The target is a DUF7344 domain-containing protein from Halorussus.

Target sequence: MSNTDSDAEMYEWNGGPNLGTMNDSTLNQAFDLLRNQRRRYVLKTLHTEPETVFSVDKIADNVLTHDPEAGDRDSVLVDLHHKILPRLADESIIDFDARTGTVRYRGGELVDDLLVTLTE

Starting antibody Fv, numbered sequentially along each chain: VH: QVQLEQSGAEVKKPGSSVKVSCKASGPPSYVYFMSWVRQAPGQGLEWMGRIWILDGTANYAQKFQGRVTFTADKSTATSYMELRSLKSEDTAVYYCARHQSKDSPFAMDVWGLGTTVTVSS VL: DIVMTQSPLSLPVIPGEPASISCRSSQSLLLSDGDNLLDWYLQKPGQSPQLLIYLASNRASGVPDRFSGSGSGTDFTLTISRVEAEDVGVYYCLQGMNRAFLTFGGGTKLEIK

The predicted pose of the binder on its target:
């Protein structure tokens, strides 16, 4: 489940696009998640590809294809196992089974907000 | 919360094309996938495909591949379904439906009211 | 292609009595994490479809608790514990094993005797 707070009615202001969906805590989570370029590519992969369950190997292949600064495959795999996927699991965006190297994508409103940023 | 407003009924001749619109109102619904589903008179539901409004990436059911095109305009939160080379068996109600944001696969939790397309000579 | 088969095609019921609707898939819809990728939708007369159940057993928001989903793998059941007049319509199951290739069942018409 995302950290989005459903009882927060956002309503004021308006200078920009629909920012009423994010409170301060959610904005801080979004900034933290967006700081890592590789995590941004992983989020887009999980959201847009048709699979429900991904192998870490498939995610790594996507990173290697789309991130011009990816480095070698072993460093990507280490990064996914130890930094990127655990953080996404902490946010309940995925369920990550490190033993089998499998990821179940859950999505959620936080991901929706992040994806607007990634494609603008 | 989100509402999907579809364009009005259409009467078309065989061989022509139809373009149905689906405008989302409410939260930024252009971040969601939108499916198109049709229902011929007296028949069941038939999934036609989906589009991610934010970048226009679409997937089509094999039956419609080559005859249907989905497009989107994220600035107006509107998606479009164009079906070409119409035949009488394309007479149906065409629905757009938004996929929910959580719990893959993302179920279609909000539906438009449908657009009736009648194909007759 | 995953074929979805519903039974019965038509189900006449008396209000207050239970009802069960079956959906079978030609392939397993069970993921390794235990979830089943099957939805149930209701289309009331003259209305658009509405989501009832997702992931085989989770009720969608606002759906009364008299609706429940069960089953796993290839066999799924939608149960209405006590049918009300407003429950009439056509019920559809949907498989979603691949988010780009969805398939509906043929539908089950629930009607009042």
């Amino acid at each position: 489940m995302s950290n989005t707070d459903s009882d927060a009615e956002m309503y004021e202001w308006n200078g920009g696009p629909n920012l009423g969906t994010m409170n301060d805590s959610t904005l801080n989570q979004a900034f933290d998640l967006l700081r890592n370029q590789r995590r941004r590519y992983v989020l887009k992969t999980l959201h847009t590809e048709p699979e429900t369950v991904f192998s870490v190997d498939k995610i790594a292949d996507n990173v290697l294809t789309h991130d011009p600064e990816a480095g070698d495959r072993d460093s990507v795999l280490v990064d996914l196992h130890h930094k990127i996927l655990p953080r996404l699991a902490d946010e309940s965006i995925i369920d990550f089974d490190a033993r089998t190297g499998t990821v179940r994508y859950r999505g959620g409103e936080l991901v929706d907000d992040l994806l607007v940023t990634l494609t603008e | 919360q989100v509402q999907l407003e579809q364009s009005g009924a259409e009467v078309k001749k065989p061989g022509s094309s139809v373009k149905v619109s689906c405008k989302a109102s409410g939260p930024p619904s252009y971040v969601y996938f939108m499916s198109w589903v049709r229902q011929a008179p007296g028949q069941g539901l038939e999934w036609m495909g989906r589009i991610w409004i934010l970048d226009g990436t679409a997937n089509y059911a094999q039956k419609f591949q080559g005859r249907v095109t989905f497009t989107a305009d994220k600035s107006t939160a509107t998606s479009y379904m164009e079906l070409r080379s119409l035949k009488s068996e394309d007479t149906a109600v065409y629905y757009c439906a938004r996929h929910q944001s959580k719990d893959s696969p993302f179920a279609m939790d909000v539906w438009g009211l449908g657009t009736t397309v009648t194909v007759s000579s | 292609d995953i074929v979805m088969t519903q039974s019965p095609l038509s189900l006449p019921v008396i209000p207050g009595e239970p009802a069960s609707i079956s959906c079978r898939s030609s392939q397993s819809l069970l993921l390794s994490d235990g979830d089943n990728l099957l939805d149930w939708y209701l289309q009331k007369p003259g209305q658009s479809p509405q989501l009832l159940i997702y992931l085989a057993s989770n009720r969608a928001s606002g759906v009364p608790d008299r609706f429940s989903g069960s089953g796993s793998g290839t066999d799924f059941t939608l149960t209405i514990s006590r049918v009300e007049a407003e429950d009439v319509g056509v019920y559809y199951c949907l498989q979603g094993m691949n988010r780009a290739f969805l398939t509906f069942g043929g539908g089950t018409k629930l009607e009042i005797k």

All structures and outcomes here come from computation, and no affinity has been measured.

Problem: In the first trial, what does light-chain L55W/N98W do?

Solution: It is predicted to destabilize the complex greatly, leaving no reliable pose. Leu55 in CDR-L2 only grazes target Arg104 and Arg106, and Asn98 in CDR-L3 grazes target Pro50. These margins may lack room for tryptophan, though either substitution could be responsible.

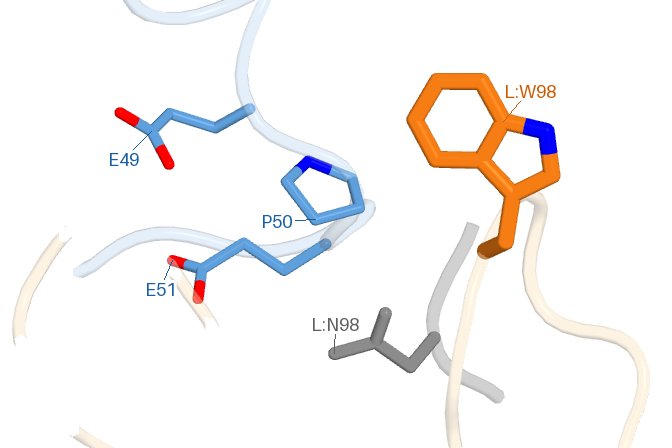
Light-chain N98W near target Glu49, Pro50 and Glu51, with the old side chain gray, the new one orange and the target's residues blue. The close-ups each come from a single predicted structure, whose polar contacts are dashed; the text follows the consensus of the predictions, so the two can differ.

Problem: How does light-chain D33N/R99D fare?

Solution: Predicted binding is far weaker, with no credible pose. Asp33 in CDR-L1 forms a salt bridge with target Arg104, which neutral asparagine cannot keep. Arg99 in CDR-L3 hydrogen-bonds to the target backbone at Leu46, His47, Glu49 and Pro50. Aspartate is short and negative, a poor partner for backbone carbonyls.

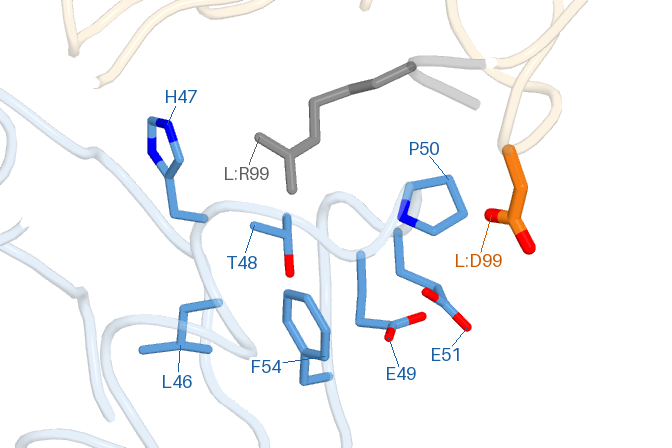
Light-chain R99D overlaid beside target Leu46 through Glu51 and Phe54.

Problem: What follows from heavy-chain P105H?

Solution: It outperforms in silico and becomes the current lead. Pro105 in CDR-H3 brushes target Thr52, while histidine makes no lasting contact. Elsewhere, light-chain Asp33 gains packing on target Arg104, but heavy-chain Lys102 and Phe106 lose packing. The contacts do not explain the gain; removing proline may let the loop settle differently.

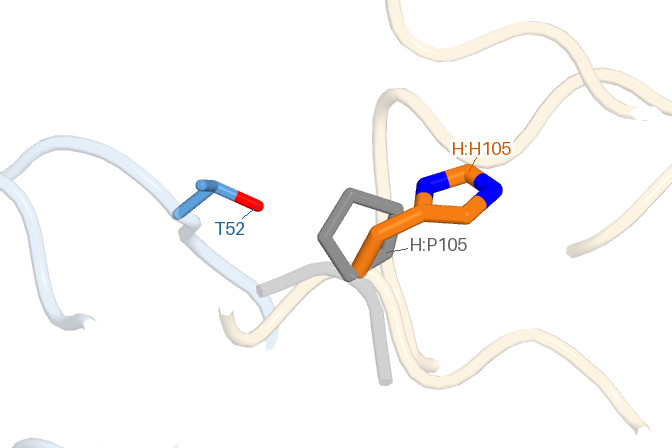
Heavy-chain P105H beside target Thr52.

Problem: What is the effect of heavy-chain P28N/S104G?

Solution: The pair is expected to enhance affinity and is carried forward. In CDR-H1, Pro28 skims target Pro17, whereas Asn28 packs against target Val116. In CDR-H3, glycine gives up serine's contacts with target Tyr105, keeps the backbone hydrogen bond to target Arg106 and adds one to target Arg104. Heavy-chain Phe106 also regains Tyr105. Glycine's flexibility may suit this backbone pairing, but neither substitution is tested alone.

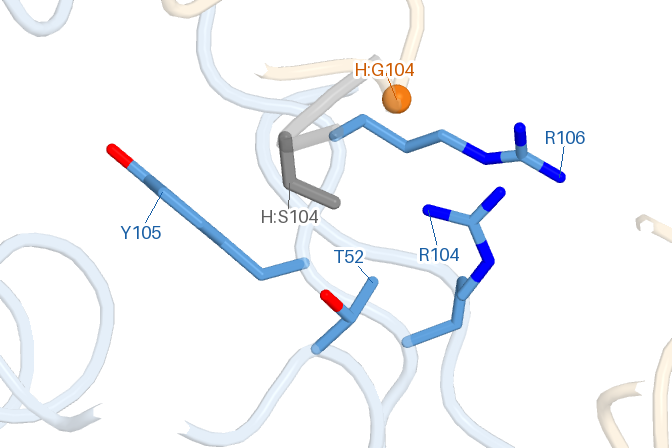
Heavy-chain S104G with target Thr52, Arg104, Tyr105 and Arg106.

Problem: Does light-chain G96N/R99A help or hurt?

Solution: The result is a large predicted loss, and no pose can be trusted. Gly96 in CDR-L3 has no regular target contact. Arg99 now also reaches the backbone of target Glu51, and alanine cannot supply its side-chain hydrogen bonds. That is a likely cause, though Asn96 may also disturb the loop.

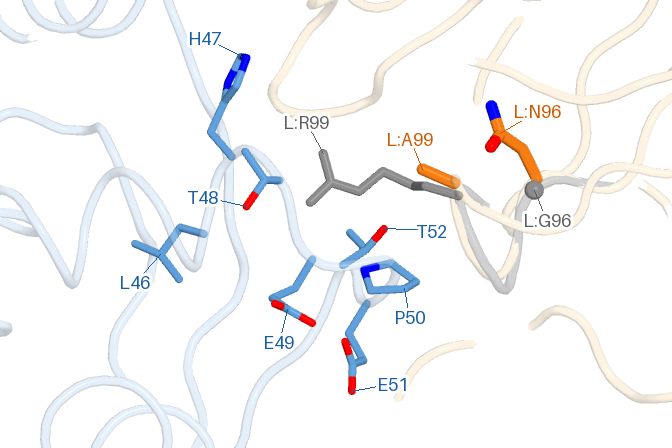
Light-chain G96N/R99A overlaid beside target Leu46 through Thr52.

Problem: How does light-chain D33E/R99F compare with the current lead?

Solution: It underperforms badly in silico, without a dependable pose. Glutamate preserves the charge that Asp33 presents to target Arg104 and Arg106, although with longer reach. Phenylalanine offers bulk at position 99 but no side-chain donor for the target backbone, probably the greater disruption.

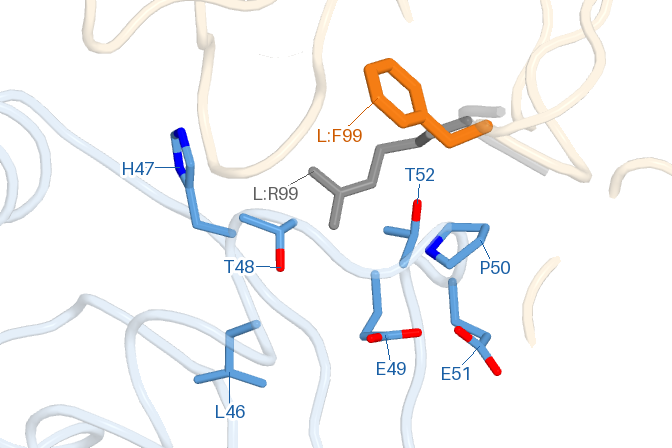
Light-chain R99F overlaid beside target Leu46 through Thr52.

Problem: What happens when heavy-chain Y30R accompanies light-chain R99N?

Solution: Affinity is expected to fall sharply, and the pose becomes uncertain. Tyr30 in CDR-H1 has only glancing contact with target Val116 and Thr119. Asn99 can donate hydrogen bonds, but it is probably too short to span the backbone groups that arginine reaches.

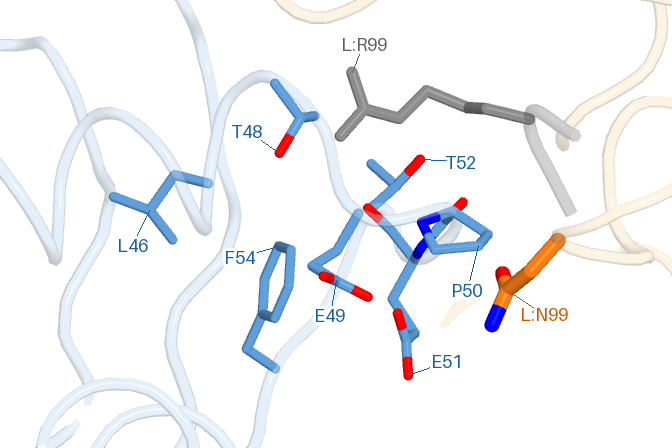
Light-chain R99N overlaid beside target Leu46, Thr48 through Thr52, and Phe54.

Problem: What comes of heavy-chain Y32Q with light-chain S32T?

Solution: Predicted binding is much weaker. Gln32 in CDR-H1 retains tyrosine's hydrogen bond to target Asp112 but loses its packing there. In CDR-L1, threonine trades a faint contact with target Val53 for one with target Thr102, while neighboring Leu31 loses packing on target Arg104 and Asp33 loses its salt bridge to target Arg106. Small losses on both chains may add up.

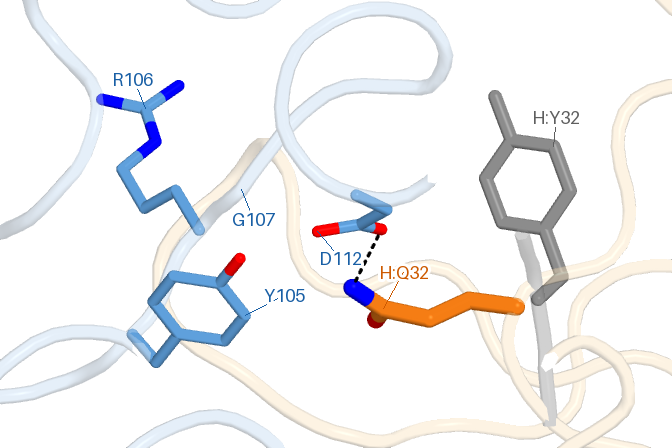
Heavy-chain Y32Q with target Tyr105, Arg106, Gly107 and Asp112.

Problem: How does the complex respond to light-chain L31D/R99S?

Solution: The pair is predicted to destabilize it severely, and the antibody docks differently. Leu31 in CDR-L1 originally packs against target Thr52, Val53 and Arg104. Asp31 instead pairs with target Arg35, while Ser99 meets target Phe31 and Asp32. These new contacts apparently cannot replace the hydrophobic patch and the backbone hydrogen bonds.

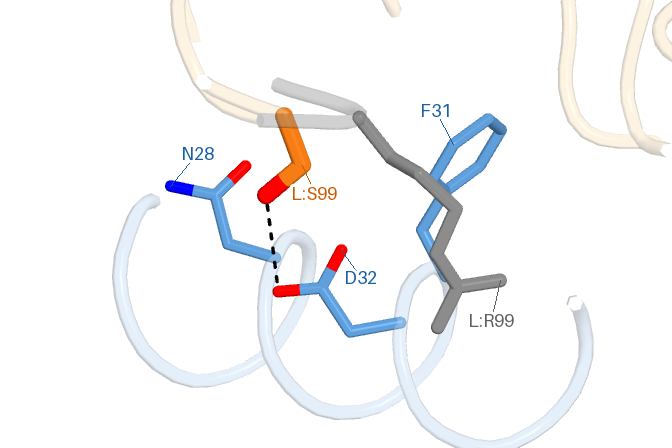
Light-chain R99S with target Asn28, Phe31 and Asp32.

Problem: What does heavy-chain Y30H do alone?

Solution: Predicted binding is essentially unchanged, and the current lead stays. Tyrosine grazes target Val116 and Thr119, and histidine grazes only Val116. Either ring seems to contribute little at this edge.

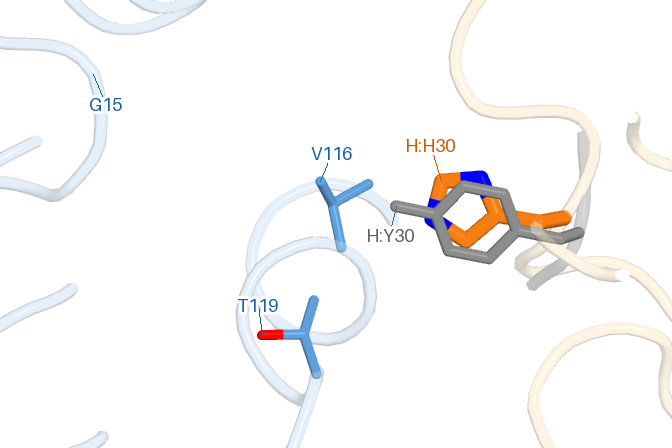
Heavy-chain Y30H near target Gly15, Val116 and Thr119.

Problem: What about light-chain R99Y alone?

Solution: It brings a large predicted loss and no convincing pose. This trial isolates position 99. Tyrosine is long and has a hydroxyl, but it evidently cannot replace a positive guanidinium group that donates to several carbonyls where a target helix ends.

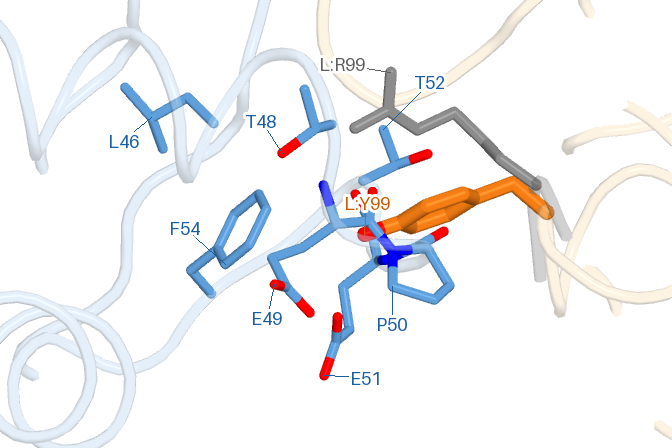
Light-chain R99Y overlaid beside target Leu46, Thr48 through Thr52, and Phe54.

Problem: How does heavy-chain W52H with light-chain S32Y perform?

Solution: It underperforms in silico, and the pose shifts. Trp52 in CDR-H2 lies against target Lys44, His47 and Thr48. The smaller histidine keeps Thr48 and hydrogen-bonds to His47 but loses Lys44. Light-chain Tyr32 adds packing on target Val53, Thr102 and Arg104, yet heavy-chain Asn28 and Val31 leave target Val116. Either substitution could drive the shift.

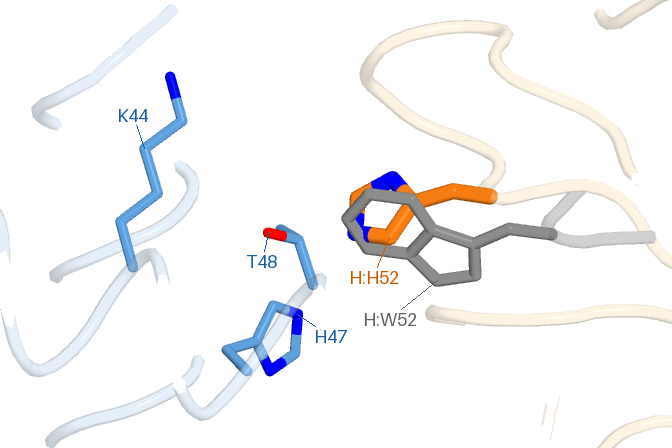
Heavy-chain W52H with target Lys44, His47 and Thr48.

Problem: What is the outcome of heavy-chain N28S/F33K?

Solution: The pair is expected to reduce affinity greatly, with no well-defined pose. In CDR-H1, Asn28 rests on target Val116, and Phe33 on target His47 and Thr48. Replacing a flat ring with a flexible, charged lysine plausibly spoils that packing, although Ser28 may contribute.

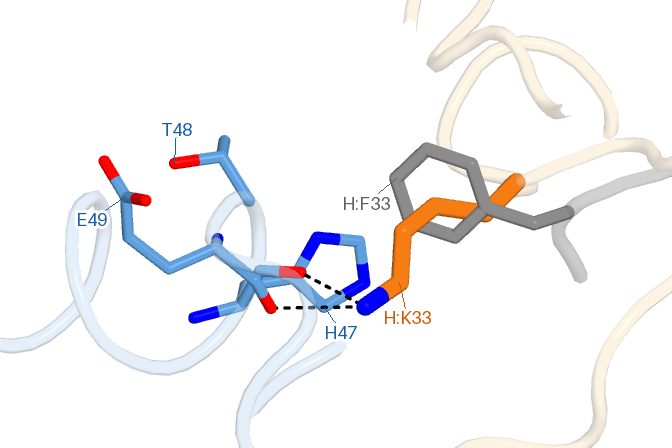
Heavy-chain F33K near target His47, Thr48 and Glu49.

Problem: What does heavy-chain R50L change?

Solution: Predicted binding is far weaker, and no reliable pose emerges. Arg50 in CDR-H2 hydrogen-bonds to the backbone of target Thr48, which leucine's side chain cannot do. A second arginine therefore appears important along this stretch of target backbone.

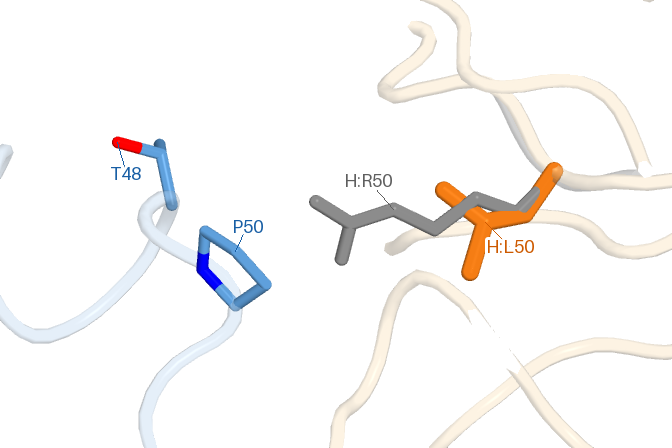
Heavy-chain R50L near target Thr48 and Pro50.

Problem: How does heavy-chain G104N with light-chain S32G fare?

Solution: It is predicted to destabilize the complex markedly. Gly104's backbone hydrogen bonds to target Arg104 and Arg106 give way to slight contacts for asparagine, and light-chain Gly32 loses serine's faint touch on target Val53. Asparagine may be too large for the close CDR-H3 approach, though its effect is not isolated.

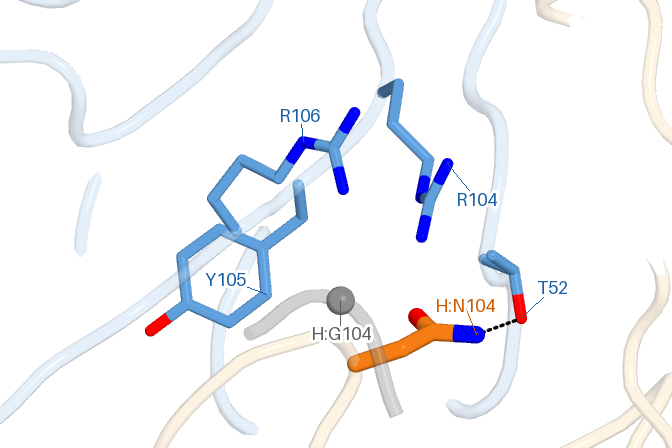
Heavy-chain G104N with target Thr52, Arg104, Tyr105 and Arg106.

Problem: What results from heavy-chain Y30L with light-chain F101L?

Solution: This is a predicted gain, and the variant becomes the current lead. Leu30 drops tyrosine's marginal contacts with target Val116 and Thr119, and position 101 in CDR-L3 has no persistent target contact before or after. Heavy-chain Asn28 and Tyr32 even lose some packing, so the contacts leave the gain unexplained.

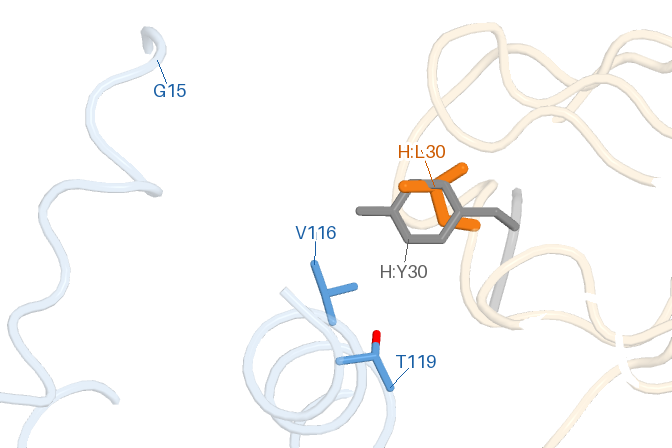
Heavy-chain Y30L near target Gly15, Val116 and Thr119.

Problem: What is the effect of heavy-chain W52Y/Q100R?

Solution: Affinity is expected to drop, and the pose shifts. Tyrosine keeps target His47 and Thr48 but loses tryptophan's packing on Lys44 and Leu115. In CDR-H3, where Gln100 has no lasting contact, arginine packs on target Glu109 and forms a salt bridge with Asp113. That apparently does not compensate for the smaller ring or the shift.

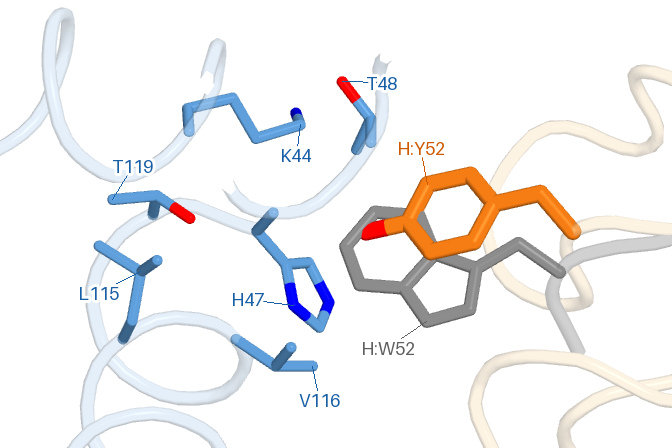
Heavy-chain W52Y with target Lys44, His47, Thr48, Leu115, Val116 and Thr119.

The best design overall carries heavy-chain P28N/Y30L/S104G/P105H and light-chain F101L. Its predicted binding is far stronger than that of the starting antibody, and its interface is modelled with confidence.

Final sequence: VH: QVQLEQSGAEVKKPGSSVKVSCKASGPNSLVYFMSWVRQAPGQGLEWMGRIWILDGTANYAQKFQGRVTFTADKSTATSYMELRSLKSEDTAVYYCARHQSKDGHFAMDVWGLGTTVTVSS VL: DIVMTQSPLSLPVIPGEPASISCRSSQSLLLSDGDNLLDWYLQKPGQSPQLLIYLASNRASGVPDRFSGSGSGTDFTLTISRVEAEDVGVYYCLQGMNRALLTFGGGTKLEIK

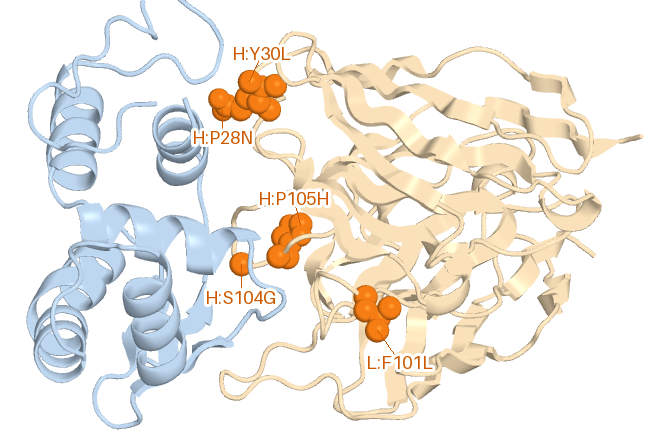
The final complex, with the target pale blue, the binder pale orange and side chains that differ from the start as orange spheres.

The predictions favor arginines at light-chain 99 and heavy-chain 50, donating hydrogen bonds to the target backbone between Leu46 and Pro50. Each has a single-substitution trial behind it, and every variant lacking light-chain Arg99 shows a large predicted loss.

Evidence for the rest comes from paired substitutions and modelled contacts. The target helix bearing Lys44, His47 and Thr48 appears to suit broad aromatic packing from heavy-chain Trp52 and Phe33, with heavy-chain Asp55 pairing with Lys44. Heavy-chain Val31 covers target Asp112, Leu115 and Val116. Target Arg104 and Arg106 are met by negative charge from light-chain Asp33 and Asp35, beside hydrophobic light-chain Leu31. CDR-H3 pairs its backbone with target Arg106 and Gly108, and the favored loop has glycine at 104 and histidine in place of proline at 105.

The predictions argue against replacing either arginine, shrinking heavy-chain Trp52, crowding heavy-chain 104, or putting charge at heavy-chain 33 or light-chain 31. The predicted gains come from loop adjustments and peripheral positions, with the main anchoring side chains left intact.